The target is a DUF4279 domain-containing protein from the Terrabacteria group.

Target sequence: MENNIEISFYMETSQVVDMNYIADALDINNAVFCSKGELCTSKNKKIKYISEVSYYSFGIKRKVNTSNKIDNFFHIIKTKRKLLKNIFNKFSFTKEIIIYTWENDEEDTRLNLNTEQIKLISDIDINLSIIHYN

Starting nanobody, numbered sequentially along the chain: QVQLQESGGGLVQAGGSLRLSCAGSGRTSIINRFAWFRQAPGKEREFVSSIRRLGGRIVYRDSVKGRFTIARDNAANAVYLQMNSLKPEDTAVYYCAAQVGGDVDYYWGQGTQVTVSS

A model of the two together, with the target as the first chain:
């Protein structure tokens, strides 16, 4: 069951990139981003800090109670496929999709990626990481 | 809820050393990255160093490379910053910070003062 997973997209670069421009172009809800060297505000307690990297992240949190998180996440990626490829060609981002899982004594955690989702990962040339927490 | 508590700050002469500690409490098993930031009077909070759980990837601010060493103790759910060859410009409040799950936003500690005298 997907209630005990989280899935996110993350990219960062040591280049100075206008991440406001990137974020406006991607137009993905609840994205978190900042440009290297710029003043960012942590939403937690509104703490301001200077970012060391240009970064962008979005995802579906663990607390979201649904059985189709993976499908929903990859639907977003699919709709942004060409734009993501253009961004990756223009800038030297380290980029990955990260799936987080937690131990659940009540049931096994099951991760299913279908063939189209696997092809999409390959097509946009992005790493997939799985991190399991006990 | 993740809570962070720094310790180990103090007054030291230039050229000296300090070791900062940050202990996490609460739901700490989900911390993916510990980081140290610092804030001098009248300046913004700036990155110093970070360490990730996955692969142990370590990043340093250029001005501290070779002088500062970050280390993580996963069993104690703690992070340390060994600061050697301290300079007056290292004077700041040092903050422990953590990223949780897939969230790139930081949870912050309350800070510990480091003062380096000439």
């Amino acid at each position: 069951m997907e209630n005990n997973i989280e899935i996110s997209f993350y990219m960062e670069t040591s280049q100075v990139v206008d991440m406001n421009y990137i974020a406006d172009a991607l137009d993905i809800n609840n994205a978190v981003f900042c440009s290297k060297g710029e003043l960012c505000t942590s939403k937690n307690k509104k703490i301001k800090y200077i970012s060391e990297v240009s970064y962008y992240s979005f995802g579906i949190k663990r607390k979201v109670n649904t059985s189709n998180k993976i499908d929903n996440f990859f639907h977003i990626i699919k709709t942004k496929r060409k734009l993501l490829k253009n961004i990756f060609n223009k800038f030297s981002f380290t980029k990955e999709i990260i799936i987080y899982t937690w131990e659940n004594d009540e049931e096994d955690t099951r991760l299913n990626l279908n063939t189209e989702q696997i092809k999409l990962i390959s097509d946009i040339d992005i790493n997939l990481s799985i991190i399991h927490y006990n | 809820q993740v809570q962070l508590q720094e310790s180990g700050g103090g007054l030291v002469q230039a050229g000296g050393s300090l070791r900062l500690s940050c202990a996490g409490s609460g739901r700490t098993s989900i911390i993916n990255r510990f980081a140290w930031f610092r804030q001098a009077p009248g300046k913004e909070r700036e990155f110093v160093s970070s360490i990730r759980r996955l692969g142990g990837r370590i990043v340093y601010r250029d001005s501290v490379k070779g002088r500062f060493t970050i280390a993580r103790d996963n069993a104690a759910n703690a992070v340390y910053l060994q600061m050697n060859s301290l300079k007056p410009e290292d004077t700041a409040v040092y903050y422990c910070a953590a990223q949780v799950g897939g969230d790139v936003d930081y949870y912050w500690g309350q800070g510990t003062q480091v003062t380096v005298s000439s």

All structures and binding effects described here came from computational prediction, not from laboratory experiments.

## Step 1: Leu54Arg + Asp103Ser

In the binder's CDR2, Leu54 rested against target Ile131, while Asp103 in CDR3 formed a salt bridge with target Lys61. Predicted affinity rose, and this variant became the working design. Arg54 paired with target Glu96, and Ser103 had no lasting contact. The new charge pair may have outweighed the lost one, although neither mutation was tested alone.

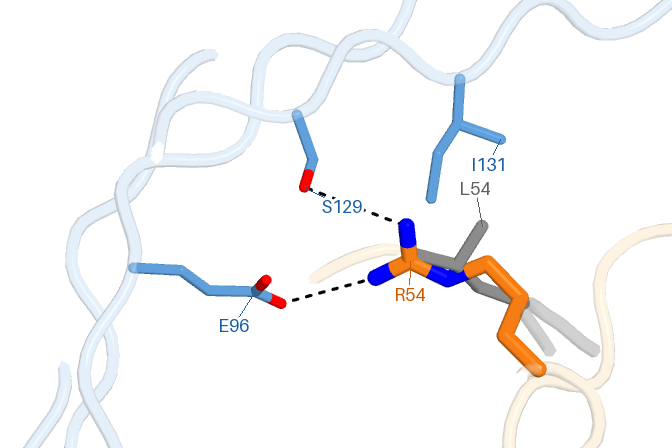
Leu54Arg near target Glu96, Ser129 and Ile131, with the old side chain gray, the new one orange and target residues blue. The close-ups each come from a single predicted structure, whose polar contacts are dashed; the discussion ignores those that don't recur across predictions.

## Step 2: Arg54Asn + Tyr106Asn

Binder Arg54 held the bridge to target Glu96. Tyr106, in CDR3, lay against target Tyr49 and hydrogen-bonded through its backbone to target Ser42. The variant was predicted to bind far worse and could not be placed reliably on the target. Losing a charge and an aromatic ring together was a plausible cause.

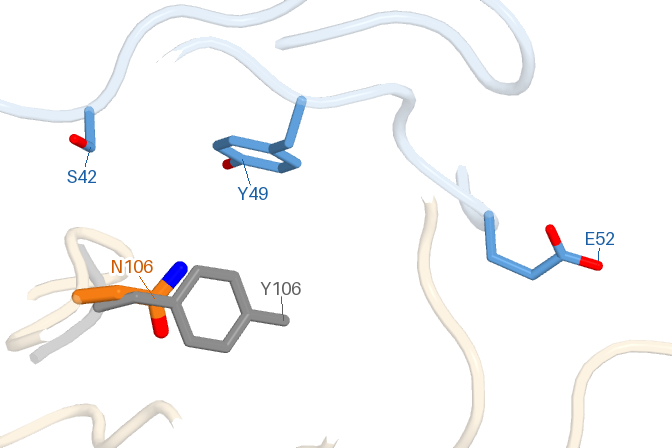
Tyr106Asn with target Ser42, Tyr49 and Glu52.

## Step 3: Arg27Lys

Arg27, in the binder's CDR1, sat near the like-charged target Arg62. Predicted binding was essentially unchanged, so the arginine stayed. Lys27 found no regular partner, and exchanging one positive side chain for another apparently mattered little.

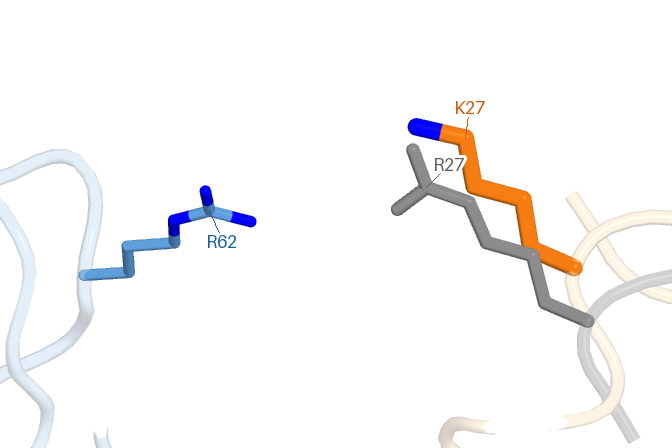
Arg27Lys with target Arg62.

## Step 4: Gly102Leu + Tyr106Met

Gly102, in the binder's CDR3, only grazed target Glu6, Ser8, Ser57 and Tyr100, while binder Tyr106 engaged target Ser42 and Tyr49. Predicted affinity fell sharply. Again no dependable binding arrangement emerged. Both such cases had removed the ring at 106, which suggested that it mattered, but leucine could also have crowded position 102.

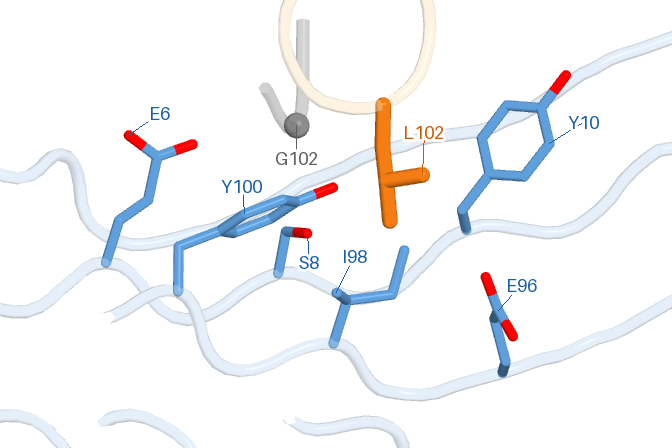
Gly102Leu laid onto the earlier design's pose, with target Glu6, Ser8, Tyr10 and Tyr100.

## Step 5: Gly101Pro + Val104Ala

In the binder's CDR3, the Gly101 backbone hydrogen-bonded to target Tyr100, and Val104 sat against target Tyr10, Val32, Tyr55 and Ser57. The pair ranked better and joined the working design.

Pro101 kept the hydrogen bond and added packing against target Ile131, while Ala104 retained target Val32 and Tyr55. Binder Gly102 gained a backbone bond to target Ser57 and binder Arg27 reached target Tyr133, although binder Tyr106 lost its bond to target Ser42. Proline may have stiffened the loop while alanine let it settle, but their contributions could not be separated.

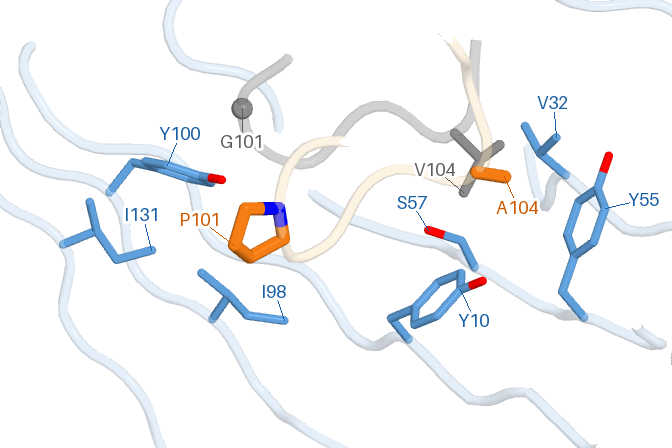
Gly101Pro + Val104Ala with target Tyr10, Val32, Tyr55, Tyr100 and Ile131.

## Step 6: Arg52Leu + Gly102Asp

Arg52, in the binder's CDR2, formed a salt bridge with target Glu12, and the Gly102 backbone bonded to target Ser8 and Ser57. Predicted binding was greatly reduced. Leu52 lost contact, and Asp102 paired with target Lys61 but also approached the negative target Glu6. Binder Pro101 let go of target Tyr100 and Ile131. The missing Glu12 bridge, charge repulsion and a disturbed loop could all have contributed.

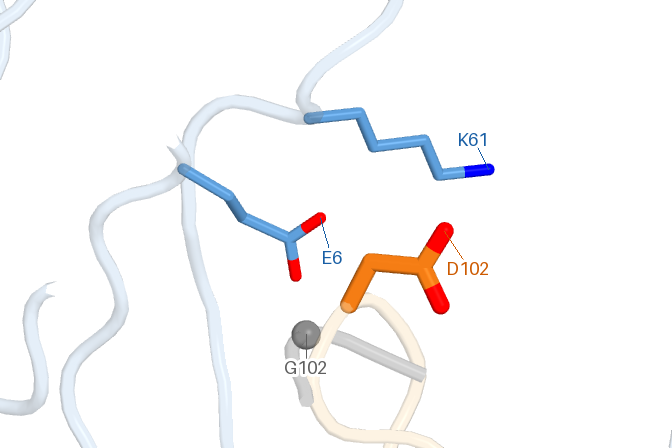
Gly102Asp with target Glu6 and Lys61, the old binder laid onto the new pose.

## Step 7: Gly102Thr + Tyr106Trp

Binder Gly102 made its backbone bonds to target Ser8 and Ser57, and Tyr106 leaned on target Tyr49. This combination ranked worse. Thr102 hydrogen-bonded to target Glu6 and touched target Ser8 and Tyr100, while Trp106 kept target Tyr49 and bonded through its backbone to target Ser42. However, the binder shifted, and its Pro101 again lost target Tyr100 and Ile131. The added bulk may have bought local contacts at the expense of the loop's fit.

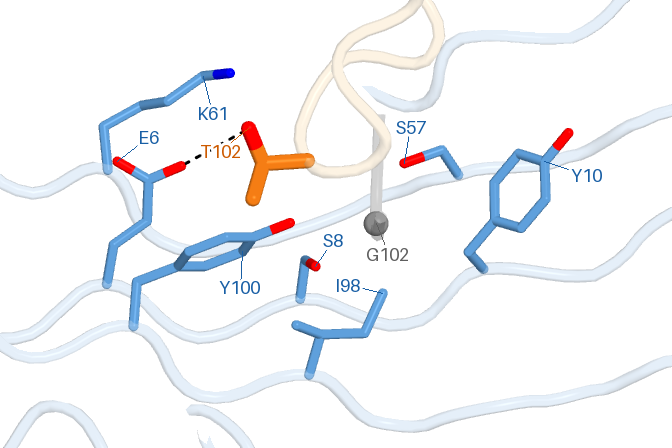
Gly102Thr with target Glu6, Ser8, Ser57 and Tyr100.

## Step 8: Arg27Phe + Arg33His

In the binder's CDR1, Arg27 lay against target Tyr133, and Arg33 bridged target Glu12 and Glu52. The mutations were expected to reduce affinity severely. Neither new residue held on to the target. Histidine is shorter than arginine and mostly neutral, so the lost salt bridges were the likeliest explanation, though Phe27 may have shared the cost.

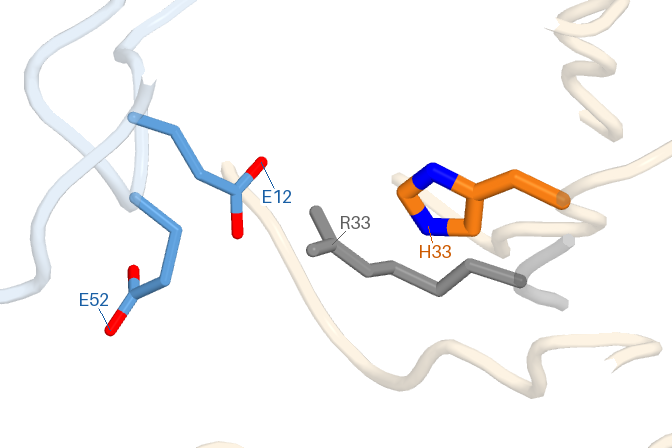
Arg33His with target Glu12 and Glu52.

## Step 9: Pro101Trp + Gly102Leu

Binder Pro101 engaged target Tyr100 and Ile131, next to the Gly102 backbone bonds with target Ser8 and Ser57. Predicted affinity fell. Trp101 spread over target Glu96, Ile98 and Ile131, and Leu102 touched target Glu6 and Tyr100. Yet the backbone bond from position 101 disappeared, as did the bridge from binder Arg52 to target Glu12. Extra hydrophobic contact apparently did not repay those losses.

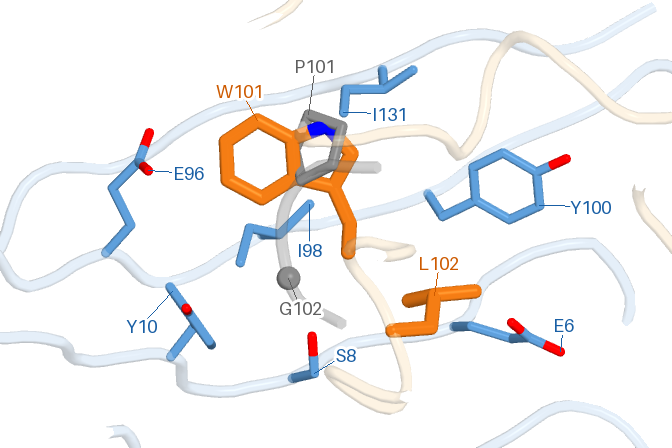
Pro101Trp + Gly102Leu with target Glu6, Glu96, Ile98, Tyr100 and Ile131.

## Step 10: Asp105Gly

Asp105, in the binder's CDR3, hydrogen-bonded to the backbone of target Lys43 and Asn44 and rested against Lys43. The variant was predicted to bind better, and Gly105 was carried forward. It merely brushed target Tyr49, so contacts did not explain the gain. Glycine may have eased backbone strain or avoided the cost of partly burying a charge.

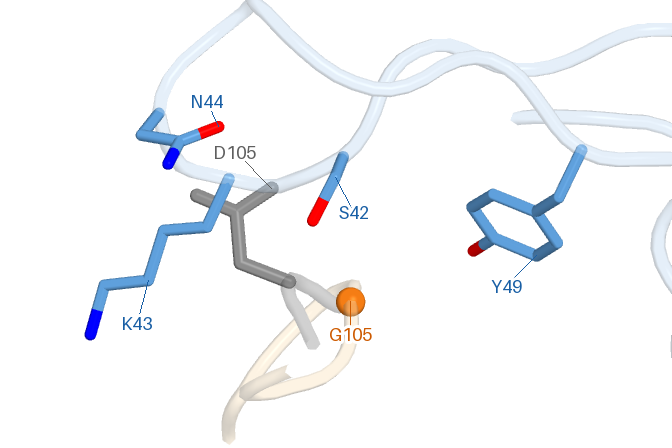
Asp105Gly with target Ser42, Lys43, Asn44 and Tyr49.

## Step 11: Ala104Leu

Binder Ala104 nestled against target Val32 and Tyr55. With leucine there, the design ranked far worse. Leu104 kept target Val32 but traded Tyr55 for Lys43, and binder Pro101 came away from target Ile131. The site had accommodated valine and alanine, so leucine was probably too long.

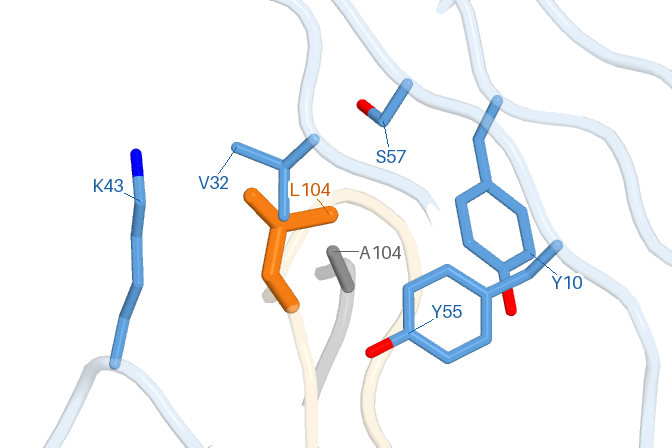
Ala104Leu with target Val32, Lys43 and Tyr55.

## Step 12: Phe34Trp

Phe34, in the binder's CDR1, had no persistent contact with the target. Predicted binding was reduced. Trp34 made none either, leaving no direct explanation. This position usually points into the nanobody core, where a larger ring could have disturbed the loops.

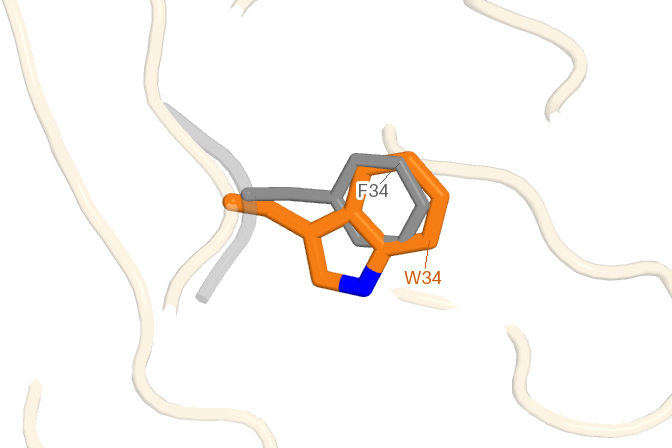
Phe34Trp, with no target residue close enough to be drawn.

## Step 13: Asn32Phe + Val100Leu

Binder Asn32 in CDR1 no longer had a regular partner, and binder Val100 in CDR3 only skimmed target Tyr100. Predicted affinity dropped. Neither replacement added meaningful contact. Binder Gln99 gained a hydrogen bond to target Tyr10, but binder Arg33 lost its bridge to target Glu52, which may have cost more.

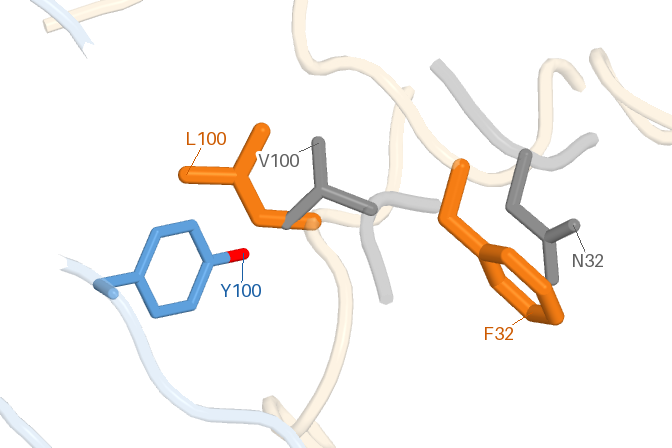
Asn32Phe + Val100Leu with target Tyr100.

## Step 14: Gly56Asp

Gly56, in the binder's CDR2, did not engage the target. The variant was predicted to bind much worse. Asp56 also stayed clear, but binder Arg33 again lost target Glu52 while binder Gln99 bonded to target Tyr10. The turn may have needed glycine's flexibility, or the negative charge may have been unwelcome on a loop facing glutamates.

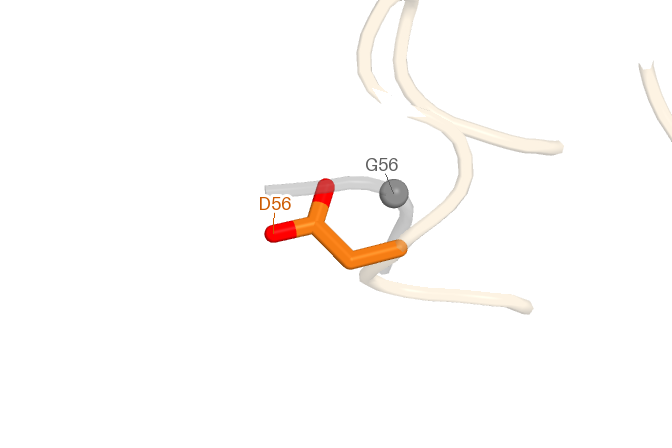
Gly56Asp, with no target residue near enough to show.

## Step 15: Asn32Phe + Arg53Leu

Neither binder Asn32 nor Arg53 in CDR2 touched the target consistently. The pair was expected to reduce affinity. Phe32 grazed target Tyr10 and Glu12, and Leu53 made no contact. Binder Arg33 and Tyr106 both lost their links to target Glu52, a possible cause of the decline.

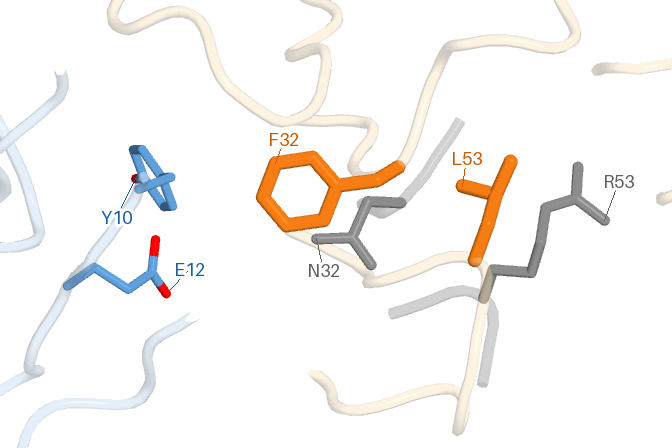
Asn32Phe + Arg53Leu with target Tyr10 and Glu12.

## Step 16: Arg53Leu

Binder Arg53, without a fixed target partner, was now mutated alone. The design ranked worse. Leu53 stayed off the target, and binder Pro101 lost its packing against target Ile98. Arginine may have helped through longer-range attraction to the acidic patch or by supporting the loops.

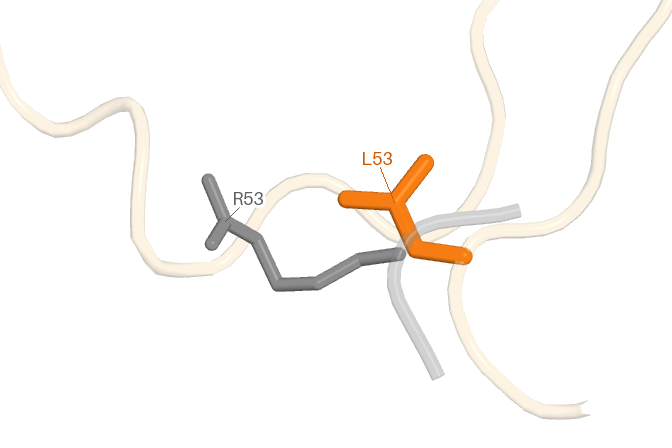
Arg53Leu, with no target residue within drawing range.

## Step 17: Arg53Leu + Arg57Lys

Binder Arg53 and Arg57, both in CDR2, lacked lasting target contacts. Predicted affinity fell, and neither replacement reached the target. Binder Pro101 again lost target Ile98, and binder Gly102 lost its bond to target Ser57. Because Arg53Leu alone had also ranked worse, no clear effect could be assigned to Lys57.

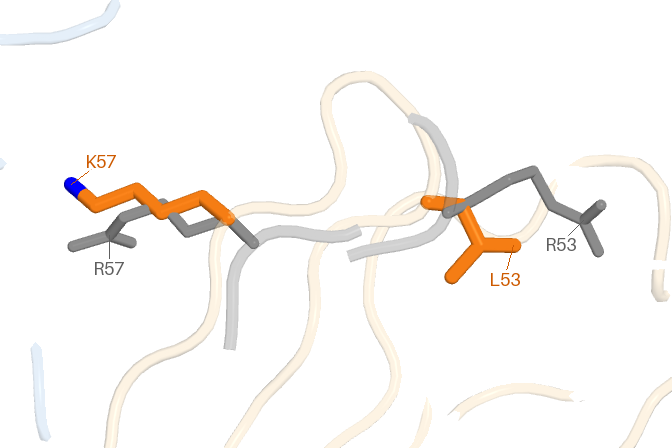
Arg53Leu + Arg57Lys, with no target residue close enough to appear.

## What the predictions favored

The best design came from step 10 and carried Leu54Arg + Gly101Pro + Asp103Ser + Val104Ala + Asp105Gly. It was predicted to bind far better than the starting nanobody, with moderate confidence in the modelled interface.

Final sequence: QVQLQESGGGLVQAGGSLRLSCAGSGRTSIINRFAWFRQAPGKEREFVSSIRRRGGRIVYRDSVKGRFTIARDNAANAVYLQMNSLKPEDTAVYYCAAQVPGSAGYYWGQGTQVTVSS

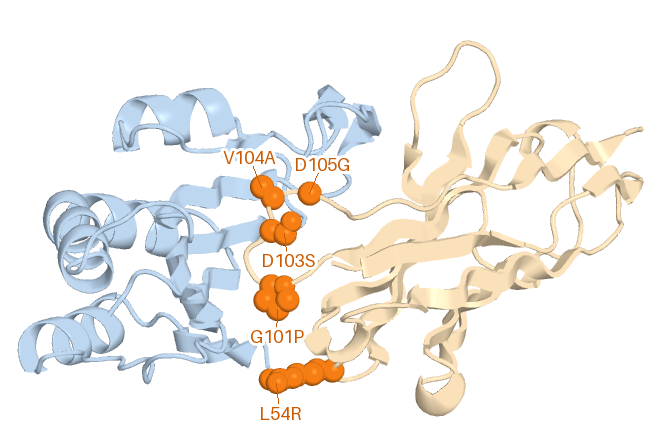
The whole final complex, with the target pale blue, the binder pale orange and side chains that differ from the start as orange spheres.

The predictions favored arginines at binder positions 33 and 52, facing target Glu12 and, for Arg33, Glu52. Binder Arg53 was worth keeping despite having no direct partner. Arg54 arrived in a favorable pair, though its bridge to target Glu96 did not persist in the final model.

In CDR3, they favored compact residues: Pro101 against target Ile98, Tyr100 and Ile131, Gly102 bonded to target Ser57, Ala104 against target Val32 and Tyr55, and glycine at 105. Binder Tyr106 joined framework Phe37, Arg45 and Trp108 around target Tyr49. Binder Arg27 and Ile30 covered target Tyr133. The framework contacts were never varied.

The changes to avoid were leucine at binder position 104, tryptophan at 34, aspartate at 56 and leucine at 53. On evidence from paired mutations only, the predictions also argued against adding any side chain at 102, removing the ring at 106, or giving up the arginines that met the target's glutamates.